An arginine, set in a run of glycines and prolines, was the most distinctive residue of this site on a glyoxalase from Pseudomonadota. The binder was an antibody Fv, numbered here sequentially along each chain. Every structure and binding change came from a computer model, and none was observed in an experiment.

The target was: MIGYITLGSDDPHGAAPFYDAVFGALGGTRSHTTETLAAWDFGPLRPQVMLTVPFEGAAASGNGSMVALMAPDPETVDRVHALALNQGAADEGAPGPRGPDFYAGYFRTPDGHKMNLFAVG

The starting design was: VH: QVQLQQSGSEMARPGASVKLPCKASGDTNNFLSIHWVKQRHGHGPEWIGNIFFSYGYTNYAEKFKNKVTLTVDRSSRTVYMHLSRLTSEDSAVYYCTRFIEAELYFYWGQGTSLTVSS VL: DILMTQTPLSLPVSLGDQASISCRSSQNLLNGDGNSLLEWYLQRPGQSPKLLIYKASNRFSGVPDRFSGSGSGTDFTLKISRVEAEDLGIYYCFQSLQLPLTFGGGTKLEIK

Folding the sequences together gives this model.
């Protein structure tokens, strides 16, 4: 099972407020913060998401990588996607049905990480 | 490439229950959902519901909520459609189908012909 | 629920005729990525439905080029440039955008 995911950031402390807003809307809380790391917890037995300064070089997202954030319903997808954009994310695909199994909206964080919000049904 | 294997024919008596398998083989992923479609002879197709292979979440058309239960056995990679309290109106071909997300179309199993008669 | 309305219900033709079948949806079928999630099927007598067209206009592998799909939003058309005997049967449109998945009522393509 996934224990945690790390995302590179040149300034995890400065970037944290964006993730506080978006992850907080999904029930996440910031559990740990240092000069080089910020982490969010989503409850027992759920993966953490961490921002960390890379060991070498500037932070970058991996080509083809995406973190998919599960929401309970399409209304939450709409609301949190709008929140992400208001907090500085770039729109990578407005919320809407994508097919019979999938309602999703896509965004790119200020740190350049691609994410979606999705609901099933 | 995903393939969907269904039994060819099933027979049952009125009032009984039946369990129709749909085995997925080939490529499977965490977002695979199996949909079921009913077609009575001389009628158009009707969507019954779906189940997520990895997650077990289900959705049902209102008409089928009290008739159908969908389950998954991950070890055998098989989805089952359970039909209860069978009547002659349940006599139909039942297709399992899968949406191919990379291509945006449905792939269909060959169908199971269910006959409910005394 | 997305209502799918096909016209005509019956379409008598002579072999070699051009045929046109209309499908209208009660809601826009464009998904968030800009694709129209509409499919066309042919069901020949005694057979299972066969996919002809997906994404409104994409011909499925092995489908003859006399079949073409067009339209977007809520109005869609299937055309057959020259009807052959193997094209006879019932045509269904089908939306795959959202649950419940819904089919059109069917169009029977028949000789006369």
């Amino acid at each position: 099972m996934i224990g945690y995911i790390t995302l590179g950031s040149d300034d995890p402390h400065g970037a944290a407020p964006f993730y506080d807003a978006v992850f907080g809307a999904l029930g996440g809380t910031r559990s740990h913060t240092t000069e080089t790391l910020a982490a969010w917890d989503f409850g027992p037995l759920r993966p953490q998401v961490m921002l960390t300064v890379p060991f070498e070089g500037a932070a970058a997202s991996g080509n083809g990588s995406m973190v998919a954030l599960m929401a309970p319903d399409p209304e939450t997808v709409d609301r949190v996607h709008a929140l992400a954009l208001n907090q500085g994310a770039a729109d990578e695909g407005a919320p809407g049905p994508r097919g019979p199994d999938f309602y999703a909206g896509y965004f790119r964080t200020p740190d350049g990480h691609k994410m979606n919000l999705f609901a099933v049904g | 490439q995903v393939q969907l294997q269904q039994s060819g024919s099933e027979m049952a008596r009125p009032g009984a229950s039946v369990k129709l398998p749909c085995k997925a083989s080939g490529d499977t992923n965490n977002f695979l959902s199996i949909h079921w479609v009913k077609q009575r002879h001389g009628h158009g197709p009707e969507w019954i519901g779906n189940i997520f292979f990895s997650y077990g979440y289900t959705n049902y058309a209102e008409k089928f909520k009290n008739k159908v239960t969908l389950t998954v056995d991950r070890s055998s990679r098989t989805v089952y459609m359970h039909l209860s309290r069978l009547t002659s109106e349940d006599s139909a071909v039942y297709y399992c189908t899968r949406f191919i997300e990379a291509e945006l179309y449905f792939y269909w199993g060959q169908g199971t012909s269910l006959t409910v008669s005394s | 629920d997305i209502l799918m309305t096909q016209t005509p219900l019956s379409l008598p033709v002579s072999l070699g005729d051009q045929a046109s079948i209309s499908c209208r949806s009660s809601q826009n079928l464009l998904n968030g990525d800009g694709n129209s999630l509409l499919e066309w099927y042919l069901q020949r007598p005694g057979q299972s439905p066969k996919l002809l067209i997906y994404k409104a206009s994409n011909r499925f592998s092995g489908v003859p080029d006399r079949f073409s799909g067009s339209g977007s939003g809520t109005d869609f058309t299937l055309k057959i440039s020259r009807v052959e005997a193997e094209d006879l049967g019932i045509y269904y449109c089908f939306q795959s955008l959202q649950l419940p998945l819904t089919f059109g009522g069917g169009t029977k393509l028949e000789i006369k």

## Trial 1: light-chain G32P

We began with G32P in CDR-L1. The starting design could not be placed reliably on the target, so light-chain Gly32 had no known partners. Predicted binding showed a gain over the start, and this variant became the working design.

The proline lay against target Gly96, Pro97 and Arg98. Its ring probably stiffened the loop while offering a compact surface to a stretch with few large side chains.

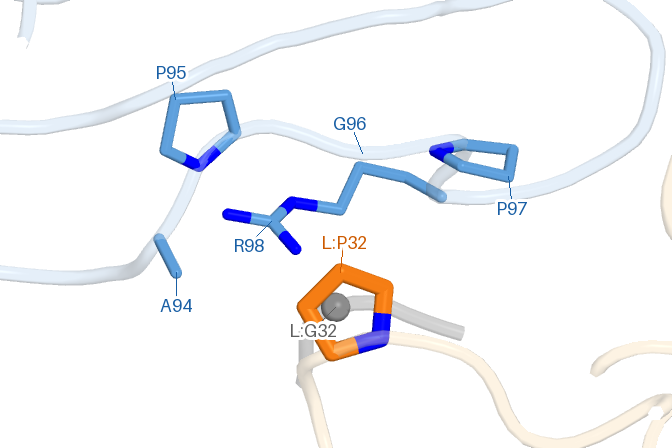
Light-chain G32P is shown near target Gly96, Pro97 and Arg98, with the old side chain gray, the new one orange and target residues blue. Dashes in these pictures mark polar contacts in a single prediction; the description keeps to bonds found in a majority of the models.

## Trial 2: heavy-chain N29S and S33G, light-chain N35D

Heavy-chain N29S and S33G came together with light-chain N35D. Of the original residues, only Ser33 held a steady contact, packing against target Asp101 and hydrogen bonding to it. The trio made the predicted interaction weaker and was dropped.

Gly33 only grazed Asp101, and the other two positions still had no lasting partner. Losing the serine's bond may have mattered, but no single substitution could be blamed.

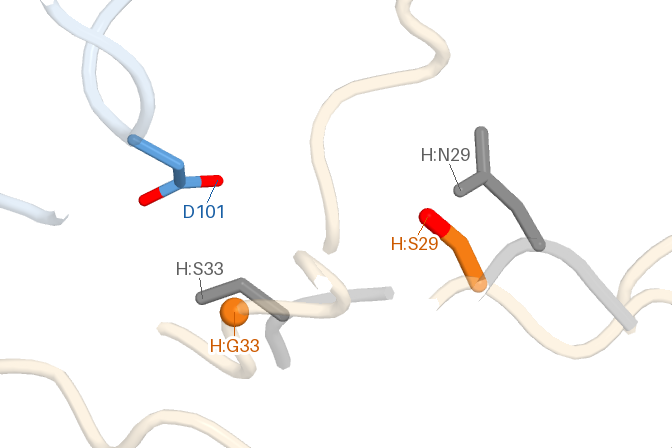
Heavy-chain S33G and N29S are shown with target Asp101.

## Trial 3: heavy-chain F99D and F106L

In CDR-H3, F99D replaced a ring resting on target Gly99 and Pro100, and F106L replaced another resting on Pro100. This form was predicted to perform far worse than the working design.

No reliable pose remained. Aromatic faces suit proline rings, so the pair plausibly dismantled a pocket for Pro100, while also bringing negative charge toward target Asp101.

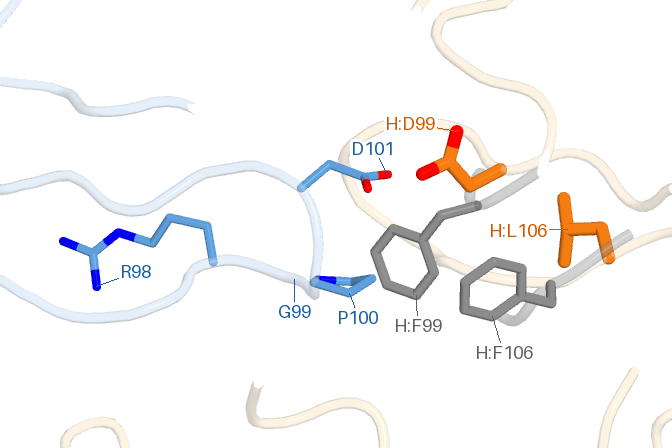
Heavy-chain F99D and F106L are laid onto the earlier design's pose, near target Gly99, Pro100 and Asp101.

## Trial 4: heavy-chain L104G

Heavy-chain L104G removed a CDR-H3 side chain that just brushed target Arg98. When it was modeled, the complex was about as stable as before, and the working design stayed.

Gly104 made no lasting contact. Heavy-chain Glu101 now met target Phe102, and light-chain Asn31 hydrogen bonded to the backbone of target Pro97. The leucine had apparently contributed little.

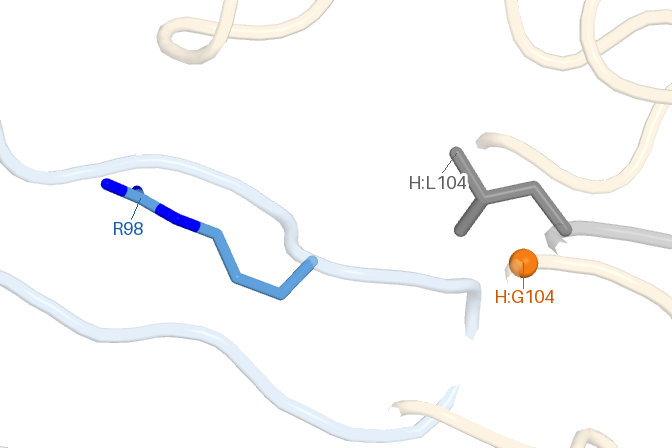
Heavy-chain L104G is shown with target Arg98.

## Trial 5: light-chain L99P

Light-chain L99P altered a CDR-L3 residue at the fringe of target Pro100. It did essentially nothing to predicted binding and was not kept.

The new proline packed against Pro100, while heavy-chain Tyr57 reached target Met70 and heavy-chain Asn59 bonded to the backbone of target Val120. However, heavy-chain Phe99 lost target Gly99, so gains and losses may have canceled.

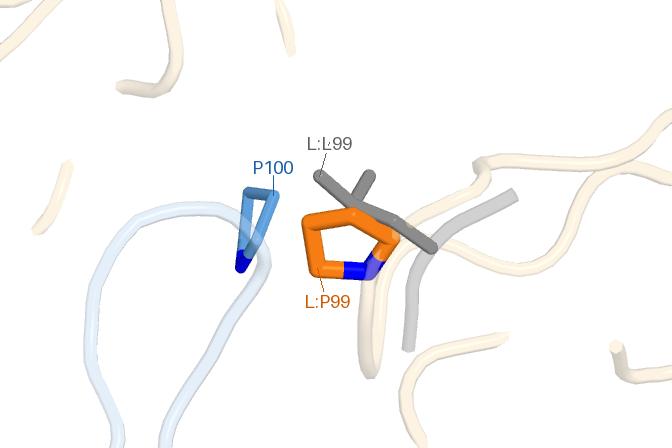
Light-chain L99P is shown with target Pro100.

## Trial 6: heavy-chain F52D

In CDR-H2, heavy-chain F52D replaced a ring lying against target Asp101 and Val120. It was expected to lower affinity, and Phe52 stayed.

The aspartate found no steady partner, and light-chain Leu101 lost its contact with target Pro100. A short, negative side chain was probably a poor neighbor for both a greasy valine and another aspartate.

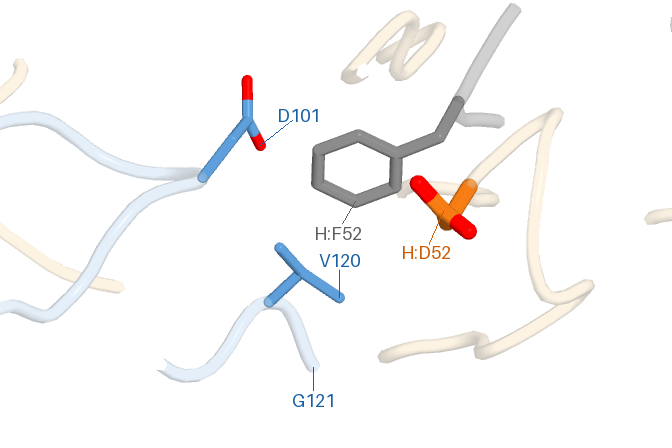
Heavy-chain F52D is shown with target Asp101, Val120 and Gly121.

## Trial 7: light-chain L37M

Light-chain L37M changed a CDR-L1 residue that only skimmed target Arg98 and Gly99. Computed binding showed a loss relative to the working design, so the leucine stayed.

The variant could not be placed with confidence. Such light contacts did not explain the loss, though the branched leucine may have supported its loop.

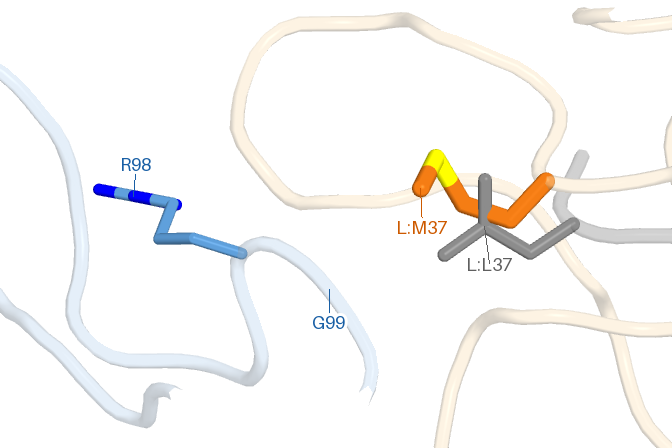
Light-chain L37M is shown with target Arg98 and Gly99.

## Trial 8: light-chain L97P

Light-chain L97P replaced a CDR-L3 leucine nestled against target Pro97. It weakened the predicted interaction and was set aside.

The pose became uncertain. Proline has less reach than leucine and restricts the backbone, and either property could have disturbed the fit.

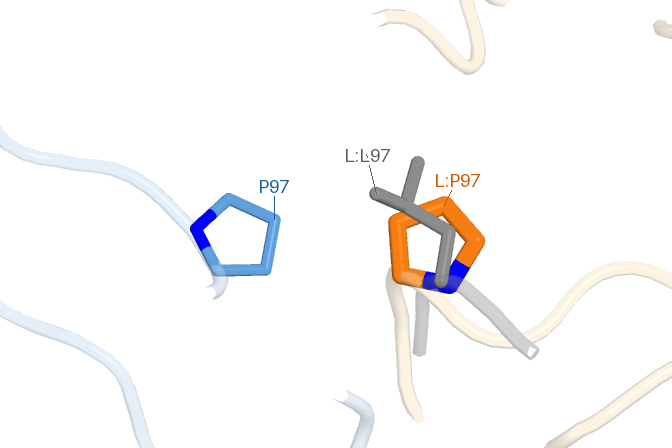
Light-chain L97P is shown with target Pro97.

## Trial 9: heavy-chain F52G and F99Y, light-chain D33F

Heavy-chain F52G and F99Y accompanied light-chain D33F. Phe52 had touched target Asp101 and Val120, Phe99 had touched target Gly99 and Pro100, and Asp33 had formed a salt bridge with target Arg98. In the model, this form performed far worse and was discarded.

No dependable pose emerged. Losing a ring and a charge pair together was a likely cause, but the three effects, including that of the tyrosine's hydroxyl, could not be separated.

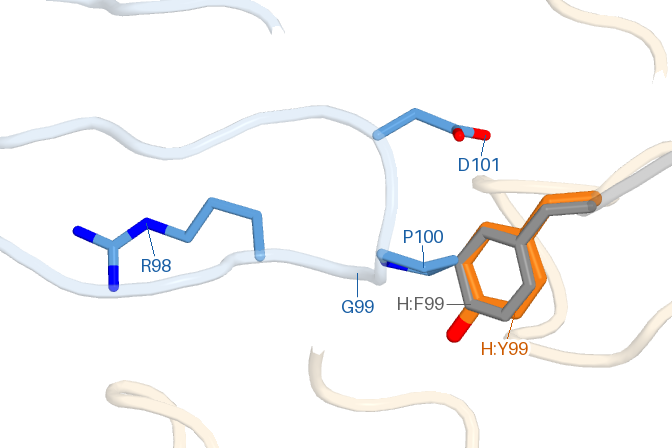
Heavy-chain F99Y is laid onto the earlier design's pose, near target Gly99, Pro100 and Asp101.

## Trial 10: heavy-chain Y57K

Heavy-chain Y57K exchanged a CDR-H2 tyrosine that leaned on target Val120. The modeled complex was stabilized, and the lysine entered the working design.

Lys57 hydrogen bonded to the backbone of target Val120 and Gly121, the end of the chain as modeled. A flexible, positive donor probably suited those exposed oxygens better than a ring did.

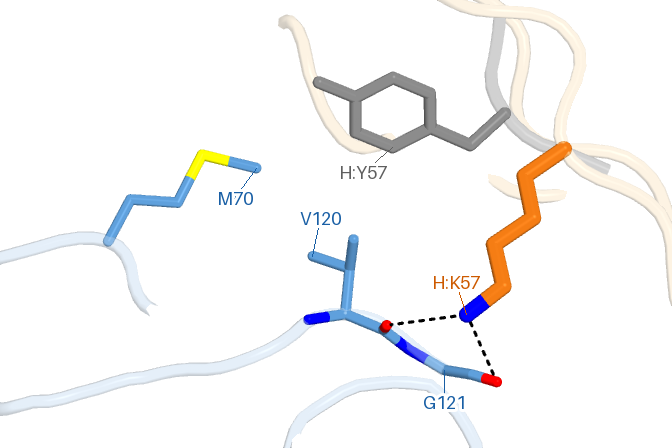
Heavy-chain Y57K is shown with target Met70, Val120 and Gly121.

## Trial 11: heavy-chain L32F, S54L and G56E

Heavy-chain L32F in CDR-H1 came with S54L and G56E in CDR-H2, all at positions without a steady hold on the target. Together they improved predicted binding, and all three were carried forward.

The new residues made no lasting contact either. Heavy-chain Asn59 gained a hydrogen bond to the backbone of target Gly121, while heavy-chain Phe31 lost target Val120 and heavy-chain Phe52 lost Gly121. The loops may have shifted, but the contacts did not clearly explain the gain.

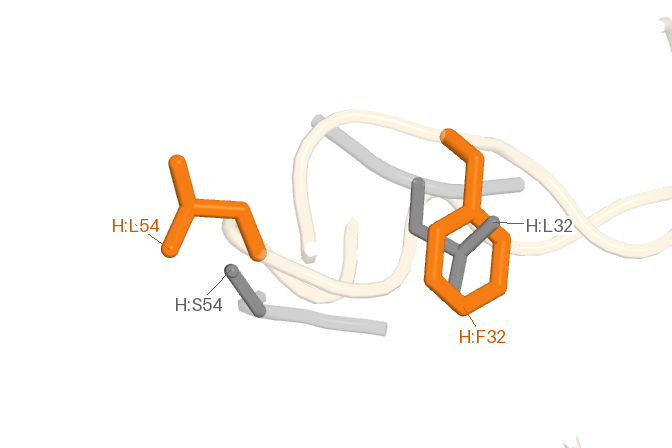
Heavy-chain L32F and S54L are shown, with no target residue close enough to draw.

## Trial 12: heavy-chain N50H

Heavy-chain N50H enlarged a CDR-H2 residue that lightly touched target Asp101 and Gly121. It was expected to leave affinity about the same, and Asn50 stayed.

The histidine hydrogen bonded to Asp101 and packed against Gly121. Perhaps the cost of burying a polar ring offset those contacts.

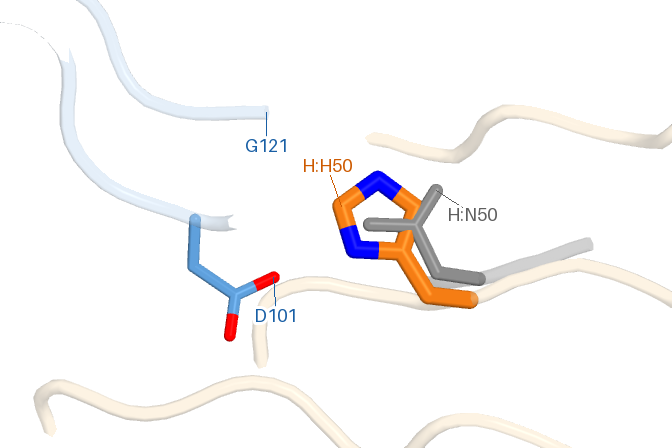
Heavy-chain N50H is shown with target Asp101 and Gly121.

## Trial 13: heavy-chain E101R

Heavy-chain E101R reversed a CDR-H3 charge that sat close to the like charge of target Asp101. Predicted binding was on a par with the working design, which went on unchanged.

The arginine packed against target Phe102, and light-chain Leu99 gained target Pro100. Meanwhile, packing was lost between heavy-chain His35 and target Asp101, and between light-chain Asp33 and target Arg98. With Arg98 nearby, one repulsion may have replaced another.

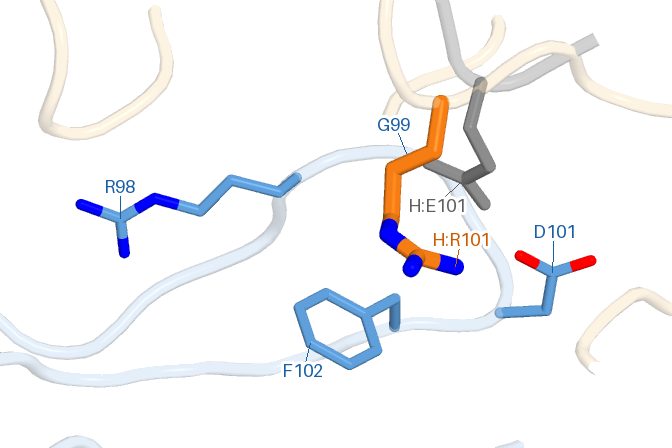
Heavy-chain E101R is shown with target Arg98, Asp101 and Phe102.

## Trial 14: heavy-chain S33G and E101Q

Heavy-chain S33G and E101Q changed two neighbors of target Asp101: the serine packed against it, and the glutamate held a like charge nearby. The pair strengthened the predicted interaction, and both were kept.

Gly33 hydrogen bonded to Asp101 through its backbone, and Gln101 bonded to the backbone of target Arg98. Heavy-chain Phe31 regained target Val120, although heavy-chain His35 stopped packing on Asp101 and light-chain Leu101 on target Pro100. A neutral amide plausibly suited a spot between opposite charges. Still, neither substitution was tested alone, and S33G had also appeared in a losing combination, so its effect may have depended on context.

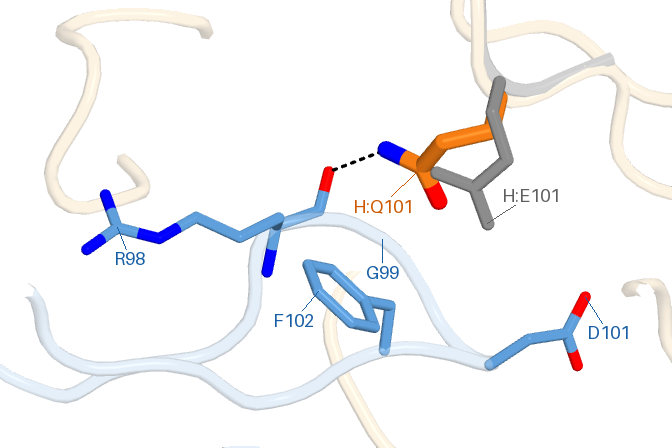
Heavy-chain E101Q is shown with target Arg98, Asp101 and Phe102.

## The design and its target

That variant was the best overall, with a confidently modeled interface and far better predicted binding than the start. It carried light-chain G32P and heavy-chain L32F, S33G, S54L, G56E, Y57K and E101Q.

Its sequence was: VH: QVQLQQSGSEMARPGASVKLPCKASGDTNNFFGIHWVKQRHGHGPEWIGNIFFLYEKTNYAEKFKNKVTLTVDRSSRTVYMHLSRLTSEDSAVYYCTRFIQAELYFYWGQGTSLTVSS VL: DILMTQTPLSLPVSLGDQASISCRSSQNLLNPDGNSLLEWYLQRPGQSPKLLIYKASNRFSGVPDRFSGSGSGTDFTLKISRVEAEDLGIYYCFQSLQLPLTFGGGTKLEIK

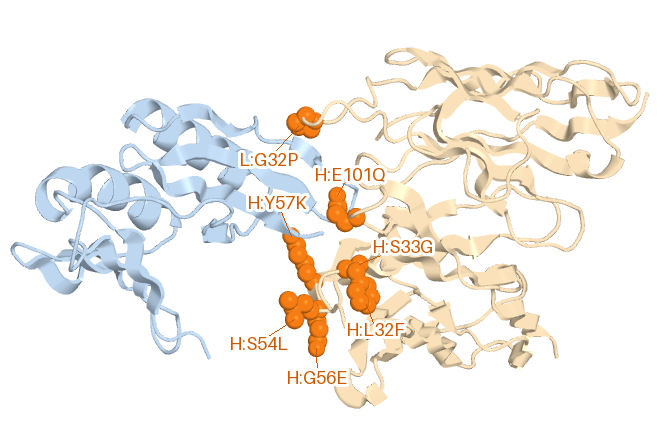
The whole final complex is shown with the target pale blue, the binder pale orange and side chains that differ from the start as orange spheres.

Along target Gly96 to Arg98, the predictions favored compact nonpolar surfaces from light-chain Pro32 and Leu97. The best design added a hydrogen bond from light-chain Asn31 and a negative partner for Arg98 in light-chain Asp33. It held target Pro100 with the aromatic rings of heavy-chain Phe99 and Phe106, and covered target Val120 with heavy-chain Phe31, Phe52 and Tyr55.

Around target Asp101, the predictions favored neutral groups: hydrogen bond donors from heavy-chain His35 and the Gly33 backbone, with heavy-chain Gln101 reaching the nearby Arg98 backbone. At the target's chain end, they favored donors to the backbone, from heavy-chain Lys57 and Asn59.

They argued against an acid at heavy-chain 52, methionine at light-chain 37, proline at light-chain 97, and combinations that stripped away the aromatic rings or the salt bridge.